# Interface substitutions in a minibinder against an IrrE N-terminal-like protein

The binder covers a largely hydrophobic surface, formed by several helices and a proline-containing loop, on the IrrE N-terminal-like domain-containing protein of Aliiroseovarius pelagivivens. All structures and binding outcomes here are computed, not measured.

Target sequence: MLTPSAMSHQRSKDGAFSFVEDGIFFRSVVVHELAHAVMDPVPCPFDDCIVADEYIAYAMQVMSLPPSLQKKFGERPSAGQPVSRDKLSELMLFMSPDGFAQDVWAHLKQRPDACDYIGKVAGRDILLDRERFDSD

Starting binder, 69 residues: MSKKEKKKIRKKNEKKLGKLVYKYRKKYPKGKGNFVEIINELLSEVEDEDWEVVYKVLKILLEGLIKDE

Predicted complex (target, then binder):
């Protein structure tokens, strides 16, 4: 699912993708949209799998960049710290899509086999979302 | 690499992508029909070098989804 927030951030002067030239950036946005289309029919064990689906979309988007730009993307301010699954939250995605994208890439780079991890997240073998309860 | 060689590689990879999409749709038959339209639109609008990048990334995701594990 493509959101106005995601498109707006991709145009921001200080956004996570602001250093990427227009042609490469637009290609990466199309990849992001394509990933959502691929994930749409994959059953979700919860009401929705927005964290997992955005994880996949941003991971694919960054992977579509030339290697030098992937390296530069990984050198953003949060790149030196471990990223746990707890930082990959719906709240973080909503509050800071750029921060979420940076955390996704950092987290993925910490996996022993990034392609294997992508397949497991996409196929719902690794669950980044959880059952929502209105218990507060 | 020559323009002729890039076009030949693209045709070969288009066949591979078609096979992957076929397997993907068998595994997830309730998908929206617009996926094929989105892929075709993307393929028609990019230069050969851009297409190859998109194909490689898409291949990673599709292969991950169609695994039997």
């Amino acid at each position: 699912m493509l959101t106005p927030s995601a498109m707006s951030h991709q145009r921001s002067k200080d956004g996570a993708f602001s250093f990427v030239e227009d042609g490469i950036f637009f290609r990466s946005v199309v990849v992001h949209e394509l990933a959502h289309a691929v994930m749409d029919p994959v059953p979700c064990p919860f009401d929705d799998c927005i964290v997992a689906d955005e994880y996949i979309a941003y991971a694919m988007q960054v992977m579509s960049l030339p290697p030098s730009l992937q390296k530069k993307f990984g050198e953003r301010p949060s790149a030196g710290q471990p990223v746990s699954r707890d930082k990959l939250s719906e709240l973080m995605l909503f509050m800071s899509p750029d921060g979420f994208a940076q955390d996704v890439w950092a987290h993925l780079k910490q996996r022993p086999d990034a392609c294997d991890y992508i397949g497991k997240v996409a196929g719902r073998d690794i669950l980044l979302d959880r059952e929502r309860f209105d218990s507060d | 690499m020559s323009k002729k060689e890039k076009k030949k590689i693209r045709k070969k990879n288009e066949k591979k992508l078609g096979k992957l999409v076929y397997k993907y749709r068998k595994k997830y038959p309730k998908g929206k029909g617009n996926f094929v339209e989105i892929i075709n639109e993307l393929l028609s609008e990019v230069e050969d070098e851009d297409w190859e990048v998109v194909y490689k990334v898409l291949k990673i995701l599709l292969e991950g989804l169609i695994k039997d594990e």

Binder helix 3 runs from target R27 across V31, M60 and V38 to A122. Helix 2 lies against target L34, A37 and V38, while helix 1 and the following loop meet the target loop around P41. Each design is made from, and compared with, the best so far, called the current lead.

## Design 1: L61F, L62M

Together, L61F and L62M severely compromise predicted affinity. On helix 3, binder L61 sits among target A35, V38, I56 and M60. Phenylalanine also reaches target M39 and I118, and methionine keeps the contact with target V38, but binder L58, I60 and L65 lose contacts. The larger ring may disturb how the helix sits. The starting design remains the current lead.

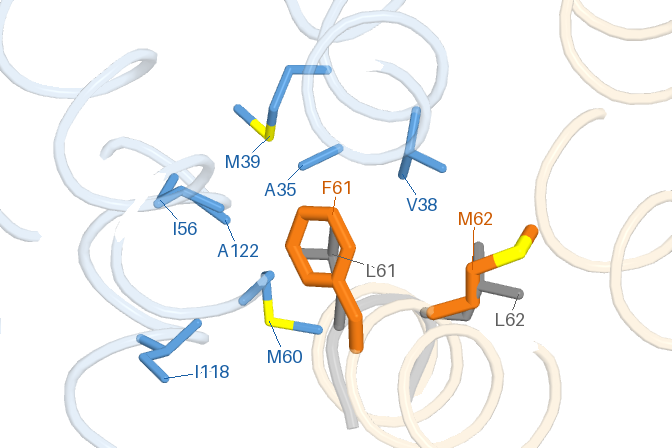
L61F and L62M near target V38, I56 and M60, with old side chains gray, new ones orange and target residues blue. The close-ups each come from a single predicted structure, whose polar contacts are dashed; the text counts only contacts that most of the models share.

## Design 2: G31A, F35Q

The predicted outcome of G31A and F35Q is a large gain of affinity. In the binder loop, alanine rests against target P41, which glycine only grazes. On helix 2, glutamine exchanges the ring's contact with target V38 for one with P41 and adds a hydrogen bond to the target A37 backbone. A polar side chain plausibly suits this helix end, where backbone groups are exposed, though neither substitution is tested alone. Both are carried forward.

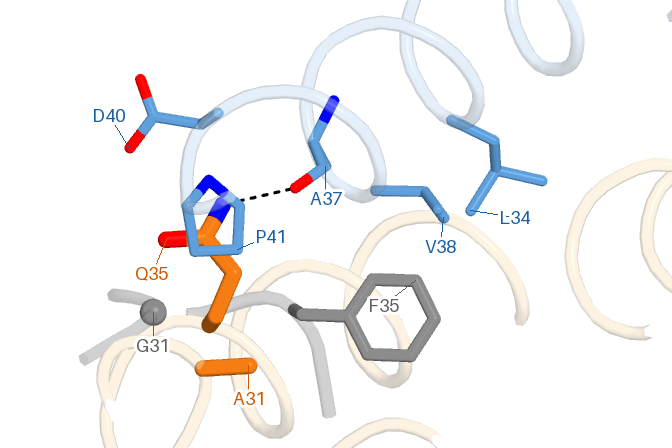
G31A and F35Q beside target A37, V38 and P41.

## Design 3: Y28L, K30N, V54Y

Y28L, K30N and V54Y are predicted to make the binder bind much worse. In the binder loop, leucine loses the tyrosine's contact with target P43, and asparagine retains little of the lysine's contact with target P41. The new tyrosine on helix 3 adds target V30, but binder Q35 loses its backbone hydrogen bond. Poorer coverage of the target prolines may contribute. The current lead stands.

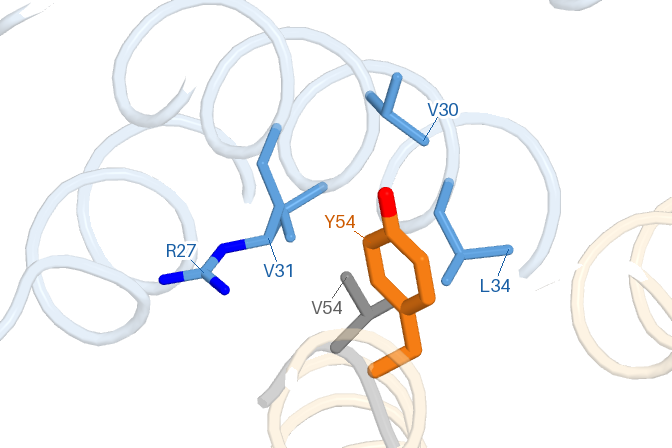
V54Y with target R27, V30 and V31.

## Design 4: I39G, L43K, E45R

For the I39G, L43K, E45R variant, computed affinity declines sharply. Binder positions 39 and 43, on helix 2, both let go of target L34, and position 39 also leaves target V38. Arginine, like the glutamate it replaces, only skims target F26. Binder Q35 loses its contacts too. Lost hydrophobic surface and a helix loosened by glycine are plausible causes, and none of the three is kept.

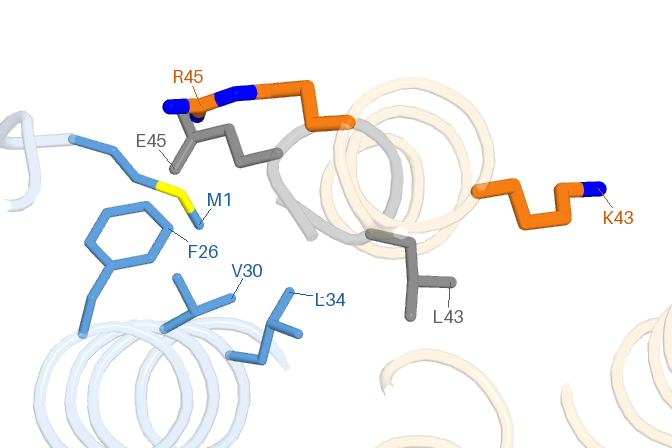
L43K and E45R near target F26, V30 and L34.

## Design 5: Y24W, Y28F, V53T

The binder is changed by Y24W, Y28F and V53T, with no net effect on modelled binding. Tryptophan preserves the hydrogen bond from helix 1 to the target V38 backbone, phenylalanine spans target P41 to P43, and threonine keeps valine's contacts with target R27 and S64. Binder Q35 shifts its hydrogen bond from target A37 to D40. The replacements appear to do similar jobs, and the current lead is retained.

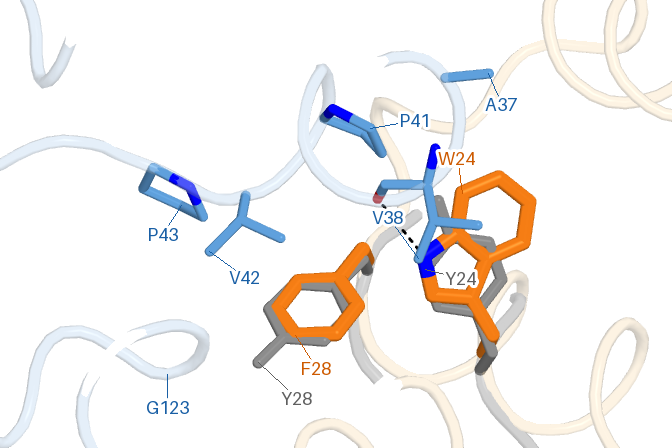
Y24W and Y28F against target V38, P41, V42 and P43.

## Design 6: L42R, L58Y, L62Y

Expected affinity after L42R, L58Y and L62Y is reduced. Binder L58 has only marginal contact, whereas Y58 hydrogen bonds to the backbone of target V31 and A35. Binder R42 still meets target E33 and L34, and binder Y62 still meets target V38. The added contacts do not explain the loss, although burying polar groups on a hydrophobic surface may be costly. The substitutions are dropped.

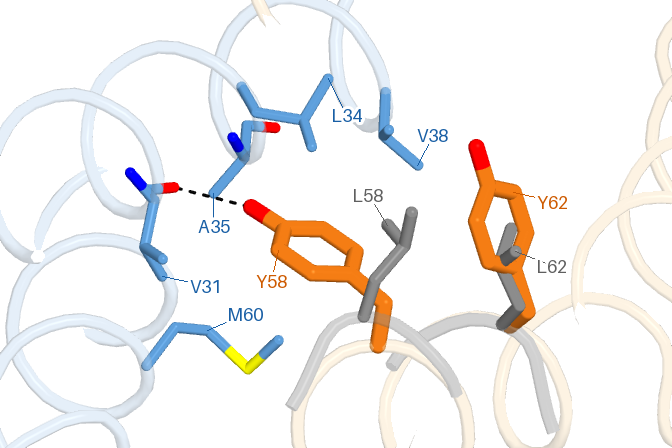
L58Y and L62Y over target V31, L34, A35 and V38.

## Design 7: Y22F, Y24L, E45L

The Y22F, Y24L and E45L substitutions boost predicted affinity. On helix 2, leucine settles onto target F26 and V30, a nonpolar patch that glutamate only brushes. On helix 1, binder L24 gives up the hydrogen bond to target V38 but touches both V38 and P41, while binder position 22 stays off the interface. Better hydrophobic matching is a likely reason, though individual contributions are unresolved. All three join G31A and F35Q in the current lead.

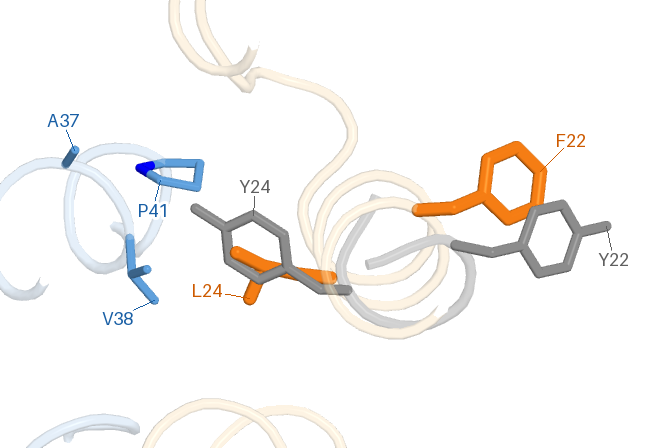
Y22F and Y24L, with target A37, V38 and P41.

## Design 8: E41N, V57A, L65Q

For E41N, V57A and L65Q, the prediction is a large loss of affinity. In the current lead, binder V57 contacts target M60, M63 and S64, binder L65 contacts target M39, V42 and A122, and binder E41 has no stable partner. The variant cannot be placed reliably, so weakened hydrophobic anchoring of helix 3 is only an inference. It is set aside.

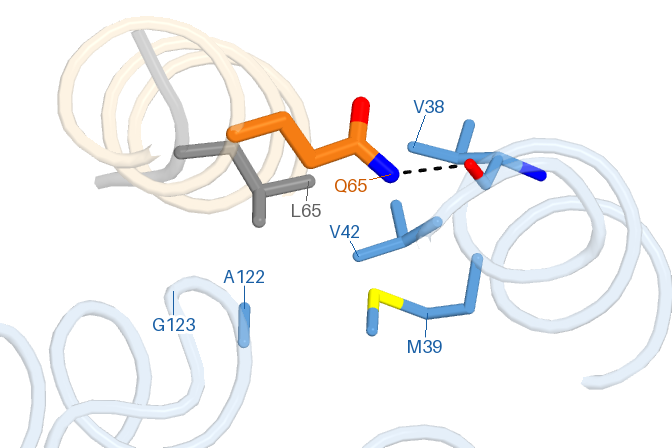
L65Q near target M39, V42 and A122.

## Design 9: Y28K, V57I, L58Y

With Y28K, V57I and L58Y, the binder is expected to bind far worse. Lysine abandons the tyrosine's contacts with target P41, V42 and P43, while isoleucine keeps valine's partners. Binder Y58 again forms backbone hydrogen bonds, but binder V53 and V54 lose target R27. The missing loop ring and added bulk under helix 3 may both matter. The current lead is unchanged.

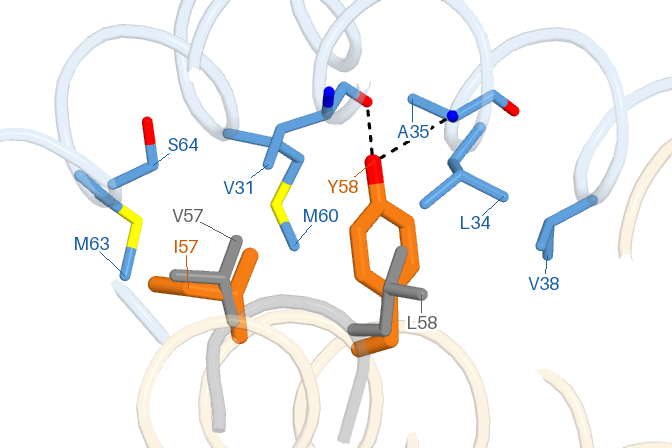
V57I and L58Y facing target V31, A35, M60 and M63.

## Design 10: E41K, I60E

For the E41K, I60E variant, predicted affinity falls steeply. Binder I60 lies against target C115 in the current lead, whereas binder E41 makes no lasting contact. No dependable bound arrangement emerges for the variant. A charge at a nonpolar contact may be unfavorable, but an effect of E41K cannot be excluded. Neither is adopted.

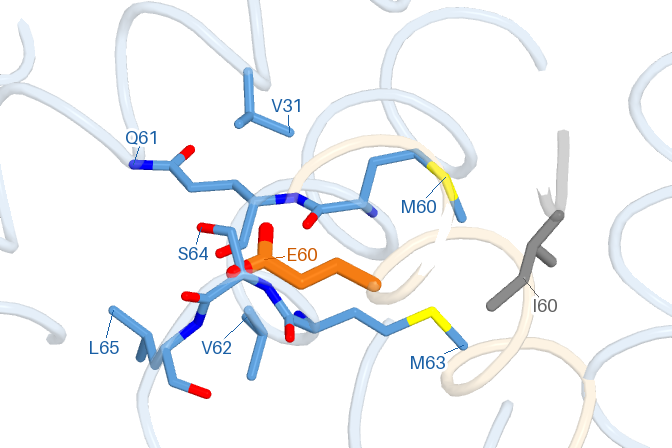
I60E, with the variant laid onto the current lead's pose, and target V31, M60, M63 and S64.

## Design 11: L24F, I38W, K67I

Introducing L24F, I38W and K67I impairs modelled binding. Phenylalanine keeps leucine's contacts with target V38 and P41, tryptophan on helix 2 gains a hold on target A37 and D40, and binder position 67 has no steady partner before or after. Binder Y28 loses target P41, and binder Q35 loses a hydrogen bond to target V38, suggesting that the larger rings displace their neighbors. The current lead stays.

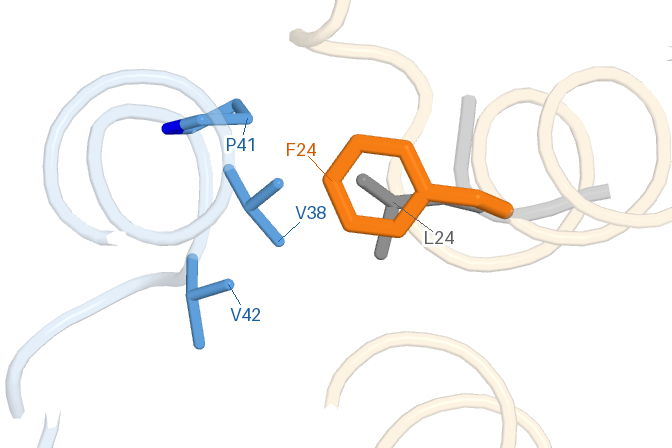
L24F beside target V38, P41 and V42.

## Design 12: L24Y, K32E, L65E

Computed affinity after L24Y, K32E and L65E is greatly reduced. Tyrosine adds a hydrogen bond to the target A37 backbone, but binder E65 loses the leucine's contacts with target M39, V42 and A122. In the binder loop, E32 loses the lysine's slight contact with target D40. Glutamate probably suits neither a hydrophobic patch nor an acidic neighbor. Nothing is carried forward.

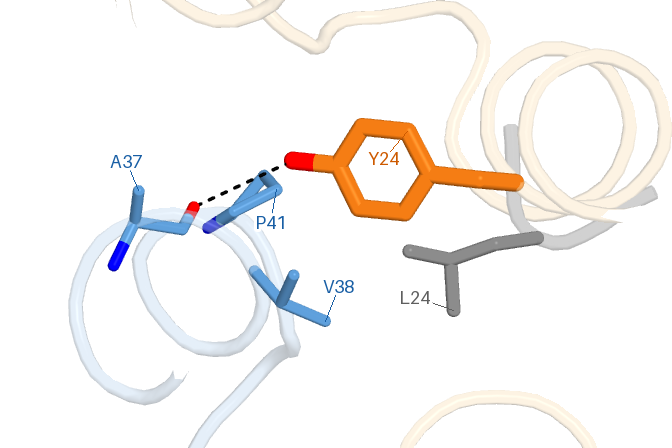
L24Y with target A37, V38 and P41.

## Design 13: I38K, V57P

The I38K and V57P substitutions spare predicted affinity. Lysine, like isoleucine, hardly reaches target A37. Proline retains target M60 and M63 while losing S64. Although proline often disrupts helices, its compact nonpolar ring may stand in adequately for valine here. The design does not replace the current lead.

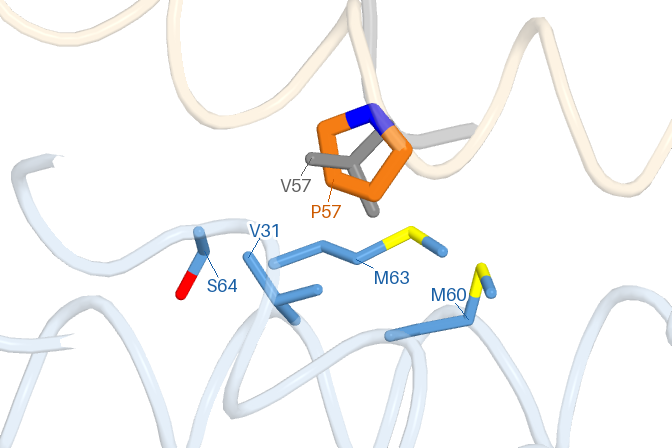
V57P near target M60, M63 and S64.

## Design 14: Y28H, V54L, L58W

The predicted result of Y28H, V54L and L58W is a large loss of affinity. In the current lead, these positions meet target P41 to P43, target R27 and V31, and target L34, respectively. The variant's placement is too uncertain to assign new contacts. Crowding beneath helix 3 and a more polar loop ring are possible causes, and the design is discarded.

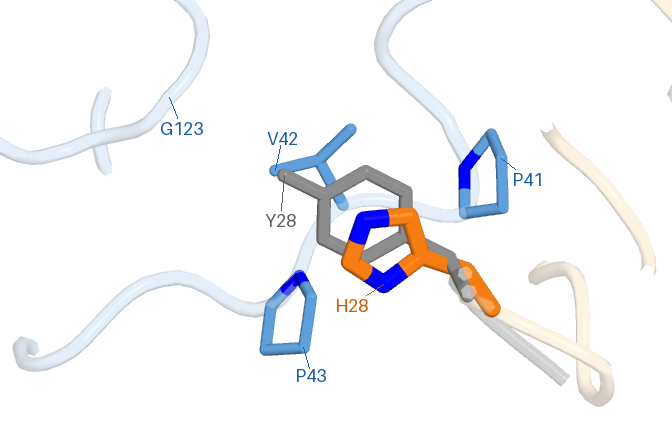
Y28H alongside target P41, V42 and P43.

## Design 15: L43I, L61V

L43I and L61V are expected to make the binder bind much more weakly. Binder L43 touches target L34, and binder L61 fills the space among target A35, V38, I56 and M60. The variant yields no reliable complex. Valine may be too short for that space, and both β-branched replacements favor helices less than leucine does. Both leucines are kept.

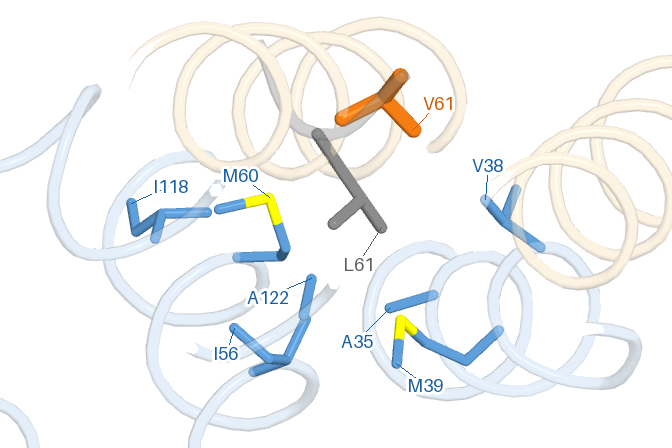
L61V, with the variant laid onto the current lead's pose, among target A35, V38, I56 and M60.

## Design 16: Y28I, L42K, L65M

For the Y28I, L42K, L65M variant, modelled affinity declines. Isoleucine lacks the tyrosine's reach to target P43, and methionine keeps target A122 but trades M39 and V42 for V38. Lysine preserves leucine's contacts with target E33 and L34. Thinner coverage of the target loop may account for the decline, and the current lead remains.

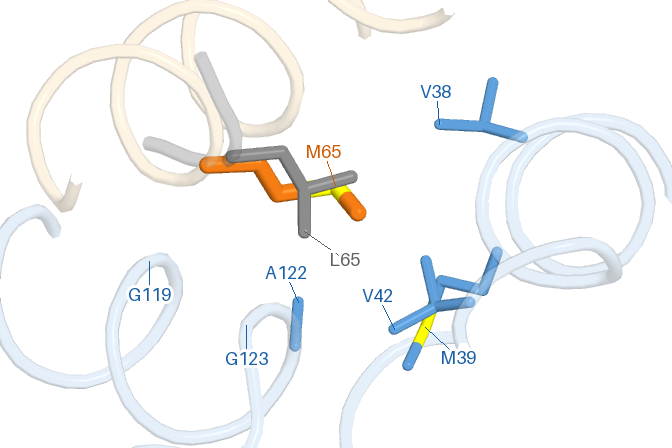
L65M near target V38, M39, V42 and A122.

## Design 17: K8E, V53I

Changing the binder by K8E and V53I has no net effect on predicted binding. Binder position 8, on helix 1, stays off the target with either charge. Isoleucine contacts target R27 and S64 as valine does, suggesting room for small changes at this polar edge. Neither substitution is retained.

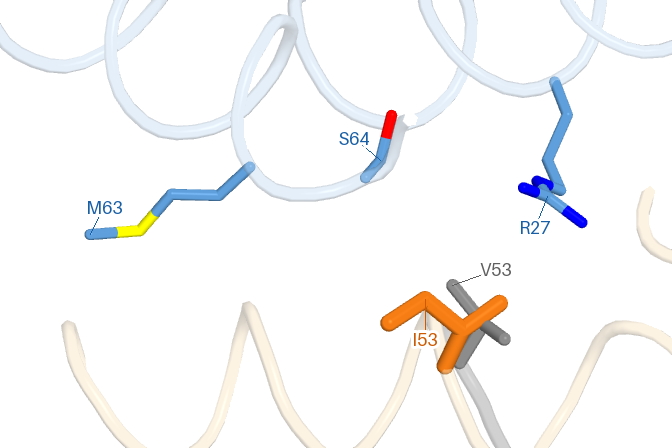
V53I with target R27, M63 and S64.

## The final design

Design 7 is the best overall, carrying Y22F, Y24L, G31A, F35Q and E45L. It is predicted to bind far better than the starting design, and its interface is modelled with confidence.

Final sequence: MSKKEKKKIRKKNEKKLGKLVFKLRKKYPKAKGNQVEIINELLSLVEDEDWEVVYKVLKILLEGLIKDE

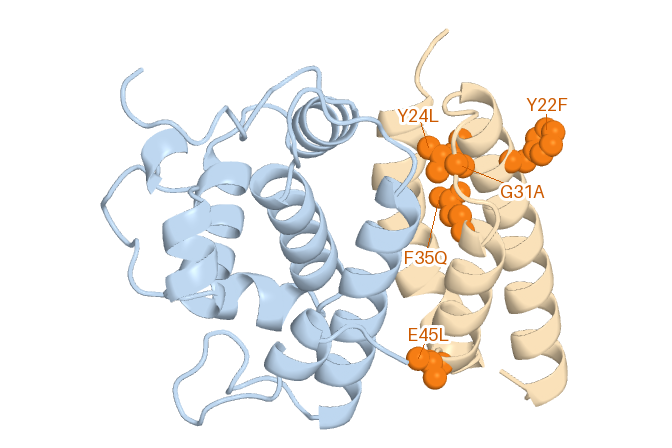
The whole final complex, with the target pale blue, the binder pale orange and side chains that differ from the start as orange spheres.

## What this target wants from a binder

The predictions favor medium-sized aliphatic side chains along binder helix 3: V54 on target V31, L58 on target L34, I60 on target C115, L61 between target A35 and M60, L62 on target V38, and L65 by target V42 and A122. Binder D50 adds a salt bridge to target R27. Nearby, binder position 53 accepts valine, threonine or isoleucine, and position 57 valine or proline.

On helix 2, the predictions favor leucines at binder positions 42, 43 and 45, covering target L34, F26 and V30, and glutamine at binder position 35, hydrogen bonding to the backbone of target A37 and V38. Around target P41, they favor leucine at binder position 24, tyrosine or phenylalanine at 28, and alanine at 31.

Because every design combines substitutions, preferences at single positions remain inferences. The predictions disfavor designs that put aromatic rings at binder positions 54, 58, 61 or 62, charges at 42, 43, 60 or 65, or a shorter side chain at 61. Extra contacts or hydrogen bonds alone do not ensure better predicted affinity, particularly when neighboring residues lose their hold on the target.